# Reading the interface between a minibinder and PqqD

The target is PqqD (coenzyme PQQ synthesis protein D) from Actinomycetes, and the design is a 63-residue minibinder.

Target sequence: MKLRTTDITWREIDGDLIILDLTSSTYLTANASGAVLMKELTEERSSQELAQALVDAFGIDHDQAESDVRHFVQALNDSGLLETRNTA

Starting binder: NYNYRPRKYLRLESDEEIEEFRRLVKSILRDGGYSDKEVERYANRMVRRAEKNGGYPVSLVLQ

Backbone model:
């Protein structure tokens, strides 16, 4: 999965991420953990790769990382922020 | 710290808060390479949406 590249822009400010979805005129924020995931999702990534990125960056439990990735990806998908791709 | 909570701009109730939000949105759009005209249009649209709802609802991306 990968971030949508059209009609979206974002910036890291003080460790947080500010996201502008220009299609819906929506202002979104993410904390430092979400910023790590957004940066990974500029390239194609699996859920497992995303969970590992959180573990590597923050030293949290794998179960916590997997749960957080699942919820974050679902929120991105529900908000239309993921690029639609044919995945295996 | 992993438990850090994201910054909230949940209520744009004062002119000062609205102006700060507008400035932030414009800055981000300029960095994104949008033209001056596009920057003004998108920022105004986001501010109008927030004012219409009594404050711009923040759609938090869950951690």
């Amino acid at each position: 999965m990968k971030l949508r590249t059209t009609d979206i822009t974002w910036r890291e400010i003080d460790g947080d991420l500010i996201i502008l979805d220009l299609t819906s005129s929506t202002y979104l924020t993410a904390n430092a953990s979400g910023a790590v995931l957004m940066k990974e999702l500029t390239e194609e990534r699996s859920s497992q790769e995303l969970a590992q990125a959180l573990v590597d960056a923050f030293g949290i439990d794998h179960d916590q990382a997997e749960s957080d990735v699942r919820h974050f990806v679902q929120a991105l998908n529900d908000s239309g922020l993921l690029e639609t791709r044919n995945t295996a | 710290n992993y438990n850090y909570r994201p910054r909230k701009y949940l209520r744009l109730e004062s002119d000062e808060e609205i102006e700060e939000f507008r400035r932030l949105v414009k800055s981000i759009l300029r960095d994104g390479g949008y033209s001056d005209k596009e920057v003004e249009r998108y920022a105004n649209r986001m501010v109008r949406r927030a004012e219409k709802n009594g404050g711009y609802p923040v759609s938090l991306v869950l951690q």

The site spans the target's strands and neighbouring helices. The binder's two helices lie against target R11, L20, L22 and Y27, while its N-terminal loop reaches target D16, N31 and D68. Every structure and binding change here comes from computer prediction, not measurement. Each trial is compared with the reference, the best design so far, and mutations always refer to the binder.

## Trial 1: Q63->D

Bearing Q63->D, the binder is predicted to bind with about the same strength. The terminal glutamine only grazes target D68, whereas aspartate makes a backbone hydrogen bond to target S33. A single bond at a flexible chain end may be worth little, and the reference stays.

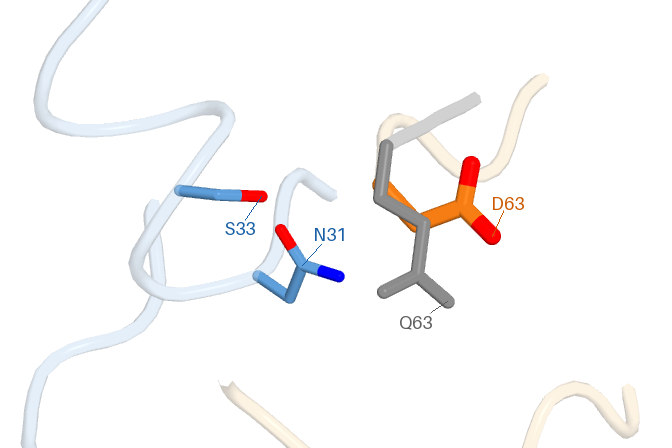
Q63->D near target N31 and S33, with the old side chain gray, the new one orange and target residues blue. Dashes in these pictures mark polar contacts in a single prediction; the description keeps to bonds found in a majority of the models.

## Trial 2: V61->N

When V61->N is applied, binding should persist roughly unchanged. This loop valine brushes target T29 and A30, and asparagine finds no steady partner. Little is lost or gained, so valine remains.

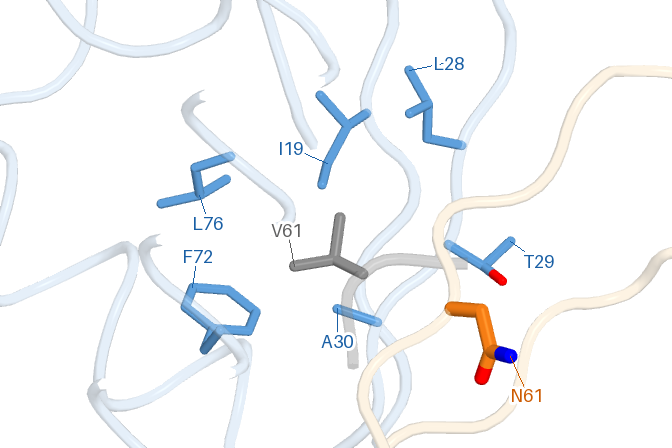
V61->N with target I19, L28, T29, A30, F72 and L76.

## Trial 3: Y9->I

My read on Y9->I is probably no real difference in predicted affinity. Neither residue holds a steady target contact from this loop position, which may explain the indifference. Tyrosine stays.

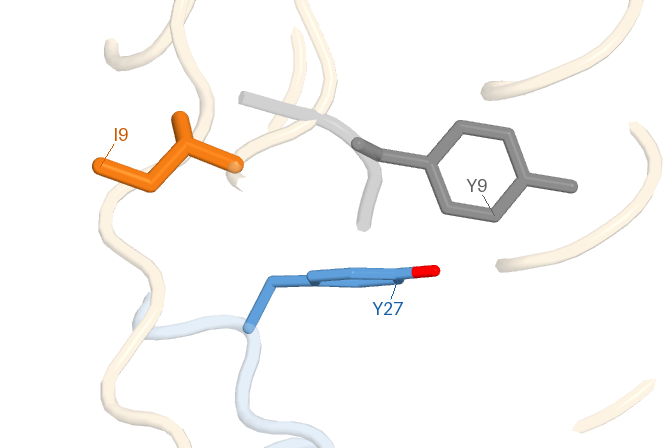
Y9->I beside target Y27.

## Trial 4: L29->Y

With L29->Y, predicted binding comes out weaker than for the reference. In helix 1, leucine sits against target L20 and L22. Tyrosine keeps both and adds target T9, while binder L62 gains a backbone hydrogen bond to target N31. The extra contacts do not explain the loss; perhaps a bulky, polar-tipped ring fits this leucine patch poorly. The mutation is dropped.

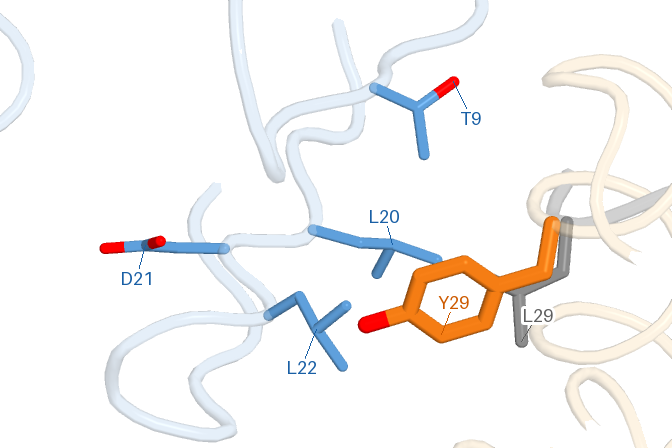
L29->Y with target T9, L20, D21 and L22.

## Trial 5: N1->S + V58->K

I'd call N1->S + V58->K neutral for predicted binding. Position 1 has no stable target contact either way. At loop position 58, valine's packing on target Y27 gives way to lysine's glancing contact with target Y27, L28 and T29, so that packing seems dispensable. Neither mutation is kept.

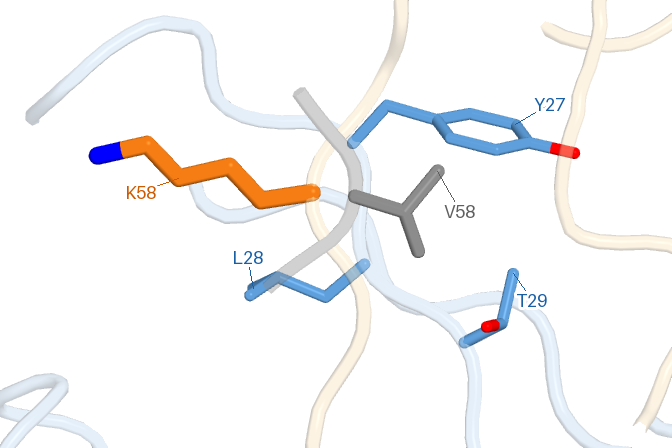
V58->K near target Y27, L28 and T29.

## Trial 6: Y34->R

Grafting Y34->R onto the reference is predicted to loosen its grip. The loop tyrosine rests on target T9 and L22; arginine gives up both for a salt bridge with target D7. An ion pair that competes with water probably cannot repay the lost nonpolar packing. Tyrosine stays.

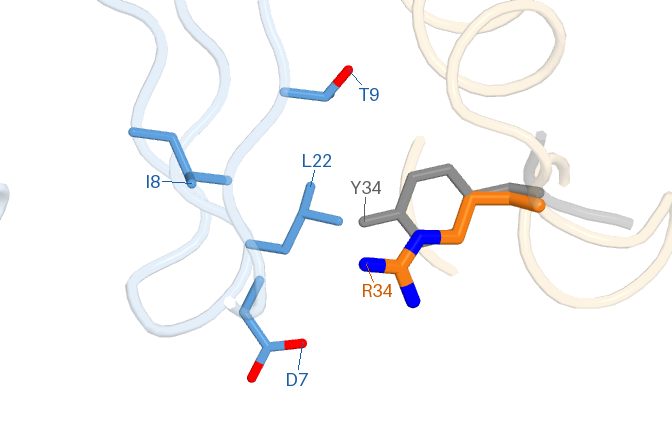
Y34->R with target D7, I8, T9 and L22.

## Trial 7: P57->F

Carrying P57->F, the binder is expected to bind about as strongly as before. Phenylalanine turns this loop's light touch on target Y27 into proper packing, but binder Y4 stops packing on target N31. The changes may offset each other, and proline remains.

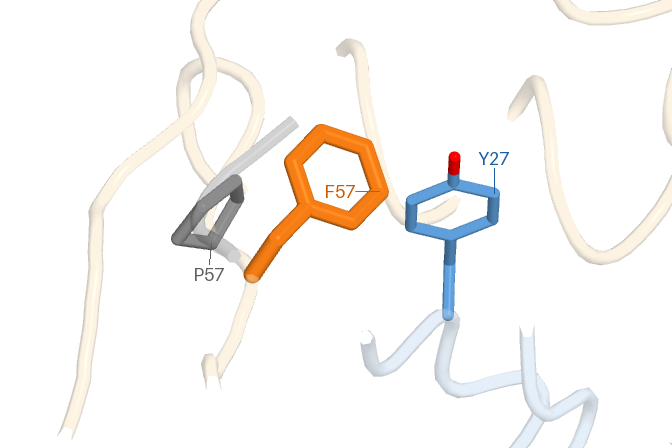
P57->F beside target Y27.

## Trial 8: G32->A + V58->K

When G32->A + V58->K is applied, binding should hold about steady. The new methyl in helix 1 settles on target T9, which glycine only skims, while binder Y34 loses that same contact. Lysine leaves target Y27 to lie on target L28 and hydrogen-bond to target S79. These look like even trades, and the reference stands.

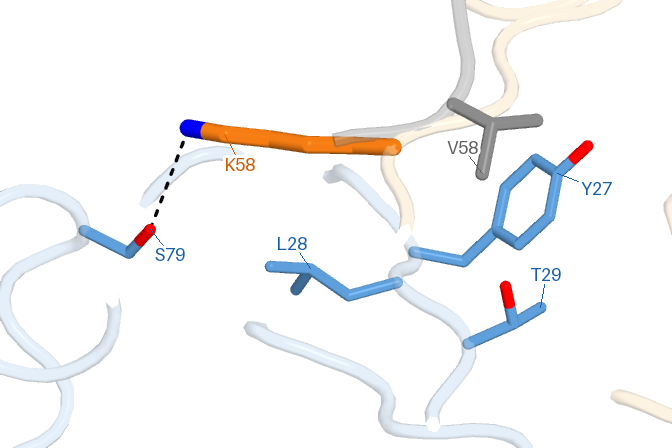
V58->K with target Y27, L28, T29 and S79.

## Trial 9: S27->D + Q63->N

For S27->D + Q63->N, I read probably no real change in predicted affinity. In helix 1, aspartate retains the backbone hydrogen bond to target R11 and replaces serine's other hydrogen bond with a salt bridge. The terminal asparagine merely brushes target Q64 and D68. Either short polar residue appears to suit the target arginine, but neither mutation is adopted.

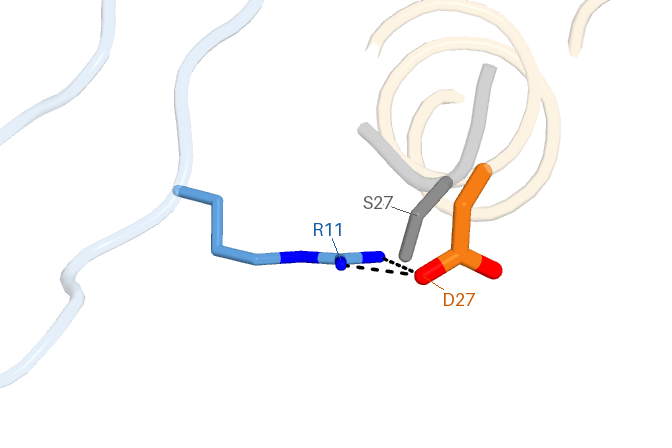
S27->D beside target R11.

## Trial 10: Y4->F + P6->I

With Y4->F + P6->I, computed binding comes out weaker. Tyrosine hydrogen-bonds to and packs against target D16 and N31. Phenylalanine, lacking the hydroxyl, relocates to target S33, G34, L54 and D68. Position 6 moves from target N31 to A30, and binder N3 picks up a backbone hydrogen bond to target N31. Losing either the hydroxyl or proline's rigidity could drive this loop rearrangement. Both mutations are discarded.

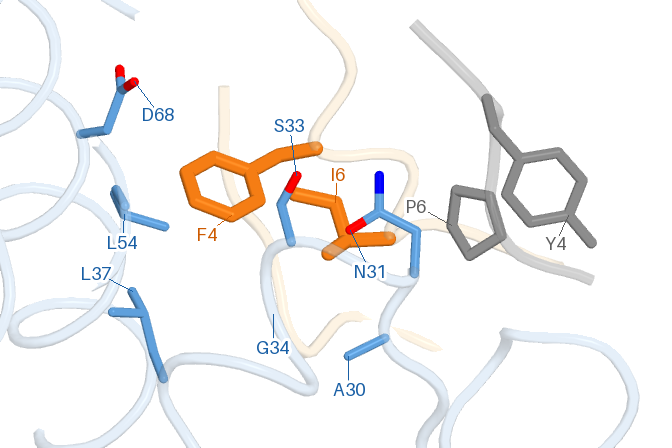
Y4->F + P6->I, with the old binder laid onto the new pose, near target A30, N31, S33, G34, L37, L54 and D68.

## Trial 11: V58->H

I'd rate V58->H neutral for predicted binding. Histidine exchanges valine's packing on target Y27 for faint contact with target Y27, L28 and T29. Together with the lysine variants, this suggests a tolerant position. Valine stays.

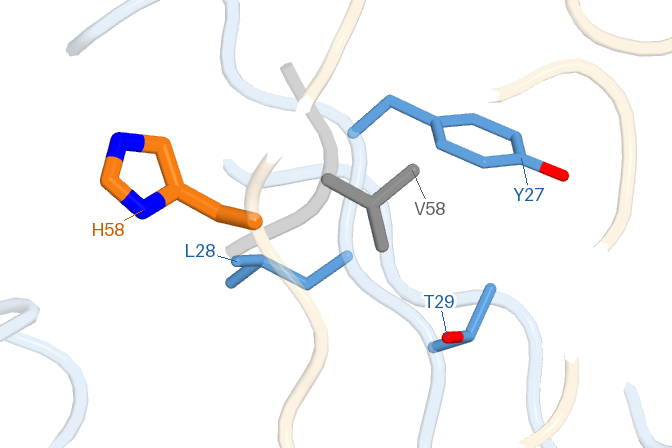
V58->H near target Y27, L28 and T29.

## Trial 12: F21->V

Grafting F21->V onto the reference leaves its predicted grip about the same. Valine still reaches target Y27 from helix 1, so an aromatic ring seems unnecessary. Binder Y9, L24 and M46 gain packing on target I18, I13 and L22 respectively, perhaps compensating for the smaller side chain. The reference is retained.

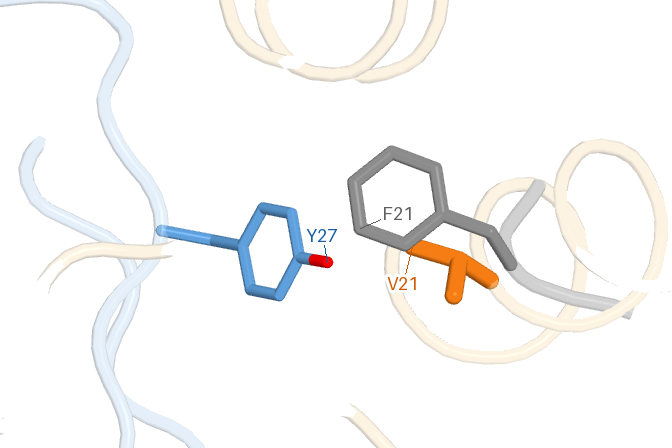
F21->V beside target Y27.

## Trial 13: P6->N + L29->A

Bearing P6->N + L29->A, the binder is predicted to bind less strongly. Asparagine loses proline's contact with target N31, and alanine is too short to cover target L20 and L22, only grazing the former. Packing shifts elsewhere too, with binder Y42 gaining target L20 and S25 while binder Y34 loses target T9. An underfilled hydrophobic patch is a plausible cause, though the loop change may contribute. Neither is kept.

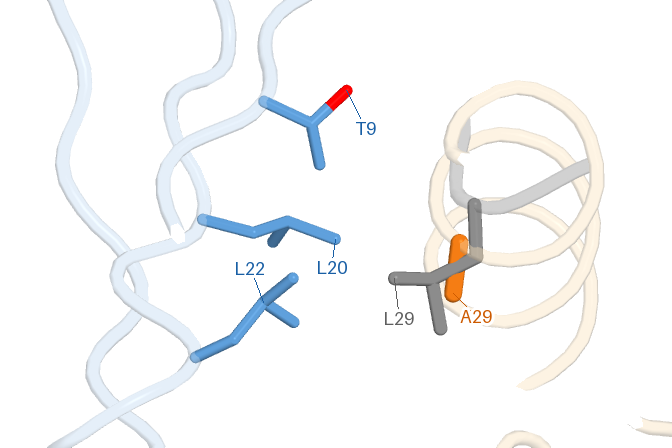
L29->A with target T9, L20 and L22.

## Trial 14: F21->L + D31->A

When F21->L + D31->A is applied, binding should weaken. Leucine preserves the packing on target Y27. Further along helix 1, alanine removes the salt bridge to target R11, and binder S27 loses its backbone hydrogen bond to that arginine. Since valine is tolerated at 21, I suspect the lost polar contacts, although D31->A is not tested alone. The pair is dropped.

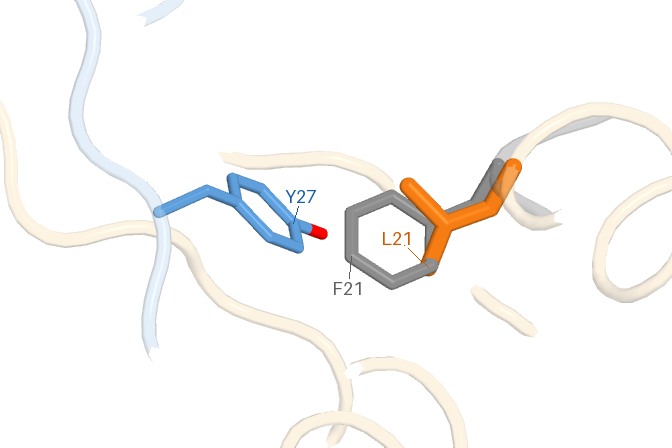
F21->L beside target Y27.

## Trial 15: R49->F + L60->F

My read on R49->F + L60->F is a probable loss in predicted affinity. In helix 2, arginine hydrogen-bonds to the backbone of target S24 and lies against target S25; phenylalanine cannot make that bond and hardly reaches the serine. Loop position 60 goes from brushing target T29 to packing on target L28, T29, A75, L76 and L81, while binder Y4 loses its packing on target N31. The added burial may not cover these losses, but the two effects cannot be separated. The reference stands.

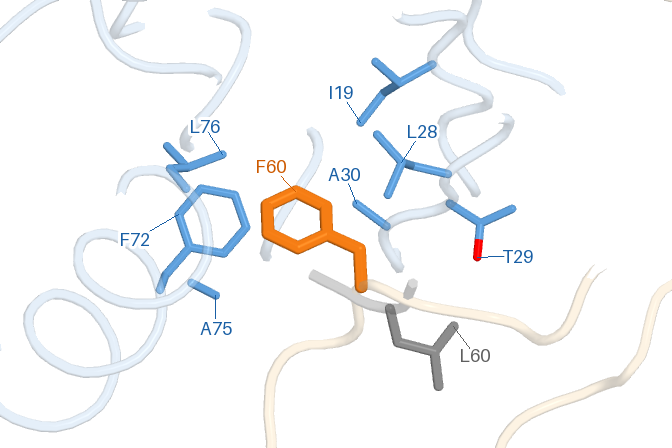
L60->F among target I19, L28, T29, A30, F72, A75 and L76.

## Trial 16: R7->A

With R7->A, predicted binding comes out about equal to the reference. The loop loses a backbone hydrogen bond to target D16 and binder Y4's packing on target N31, while binder R49 gains packing on target T26. The arginine appears expendable, though the mutation is not carried forward.

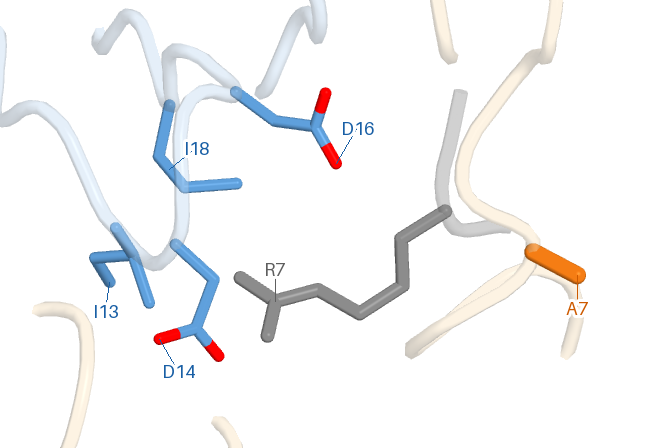
R7->A near target I13, D14, D16 and I18.

## Trial 17: F21->R + S27->T

I'd call F21->R + S27->T a heavy loser for predicted binding. Arginine still lies on target Y27, but brings a charge where the other residues tried are nonpolar. Threonine loses both of serine's hydrogen bonds to target R11, perhaps because its branched side chain fits the helix poorly. Scattered new contacts, including a hydrogen bond from binder R45 to target S25, do not rescue the pair. Either mutation could be responsible, and both are discarded.

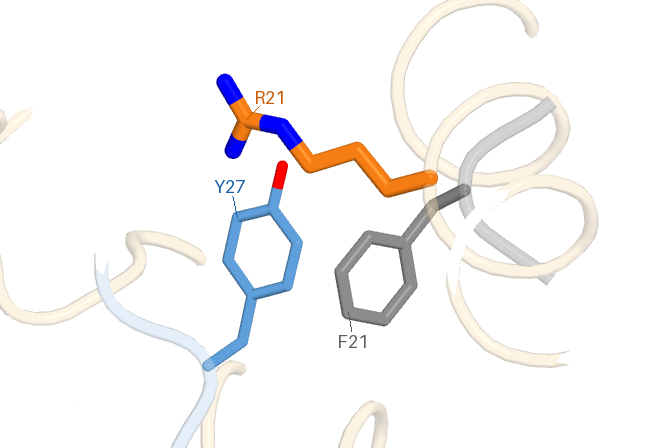
F21->R beside target Y27.

## Trial 18: M46->I + L62->P

Grafting M46->I + L62->P onto the reference improves its predicted grip. In helix 2, isoleucine keeps methionine's contacts with target L20 and S25 but releases target T26, onto which binder R49 shifts. Near the C-terminus, leucine only skims target F72, whereas proline nestles against target S33, G34, L37, D68 and F72. Binder Y9 also gains packing on target I18 and a backbone hydrogen bond to target Y27.

Proline's rigid ring may seat the tail between the target's helices, though neither mutation is tested alone. Both enter the new reference.

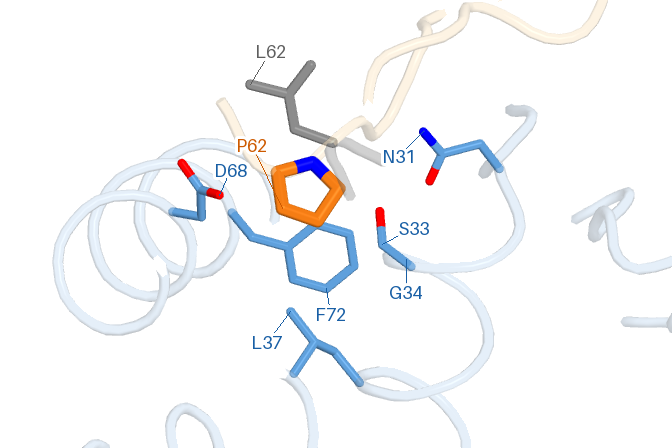
L62->P, with the old binder laid onto the new pose, among target N31, S33, G34, L37, D68 and F72.

## Trial 19: V61->N

Bearing V61->N, the new reference is predicted to bind more strongly. Valine now packs on target N31. Asparagine keeps that contact, hydrogen-bonds to the same residue's backbone, and makes a backbone hydrogen bond to target H71. Binder P62 also gains a backbone hydrogen bond to target H71, and binder Q63 bonds to target N31 and S33. The N-terminal loop gives up a few contacts, including hydrogen bonds to target N31 and A32.

The same mutation is neutral in trial 2, so the amide probably helps only once the tail lies within reach of partners. It is kept.

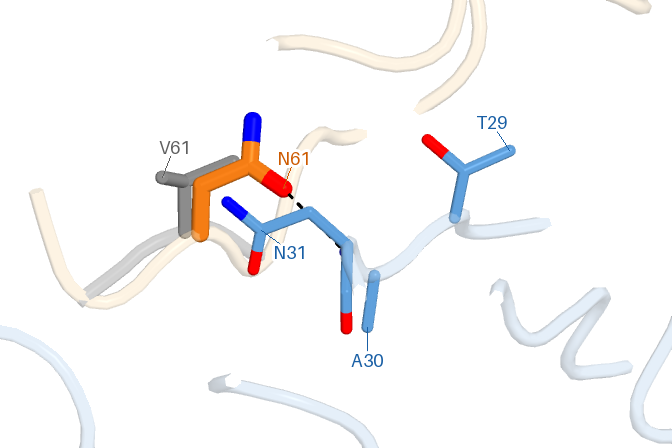
V61->N with target T29, A30 and N31.

## The final design

The best design carries M46->I + V61->N + L62->P, and its predicted binding is far better than the starting binder's, with a confidently modelled interface.

Final binder: NYNYRPRKYLRLESDEEIEEFRRLVKSILRDGGYSDKEVERYANRIVRRAEKNGGYPVSLNPQ

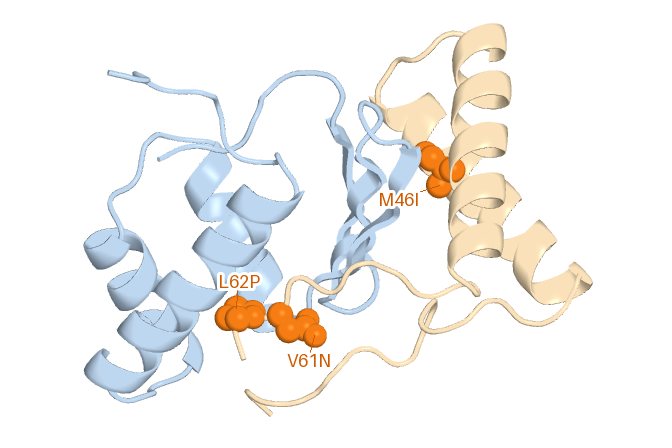
The whole final complex, with the target pale blue, the binder pale orange and side chains that differ from the start as orange spheres.

## What this target wants

The predictions favor nonpolar cover for target L20 and L22, supplied by binder V25, I28, L29, Y34, Y42 and I46. Leucine appears well sized at binder position 29, and tyrosine does better than arginine at 34. Target R11 seems to want short polar partners: serine or aspartate at binder 27, and aspartate at 31. Against target Y27, binder 21 can be phenylalanine or valine.

The predictions also favor a seated C-terminal tail. Binder V58 and L60 pair backbone to backbone with the target strand at Y27 and T29, binder P62 packs between the target's helices, and binder N61 supplies an amide for target N31.

Avoid tyrosine at binder 29 and arginine at 34. On the less certain evidence of paired mutations, also avoid charge at 21, threonine at 27, alanine at 29 or 31, phenylalanine at 49 and 60 together, and disturbing binder Y4 and P6. Extra contacts alone do not ensure better predicted binding, and a neutral mutation can deserve another try once its neighbours change.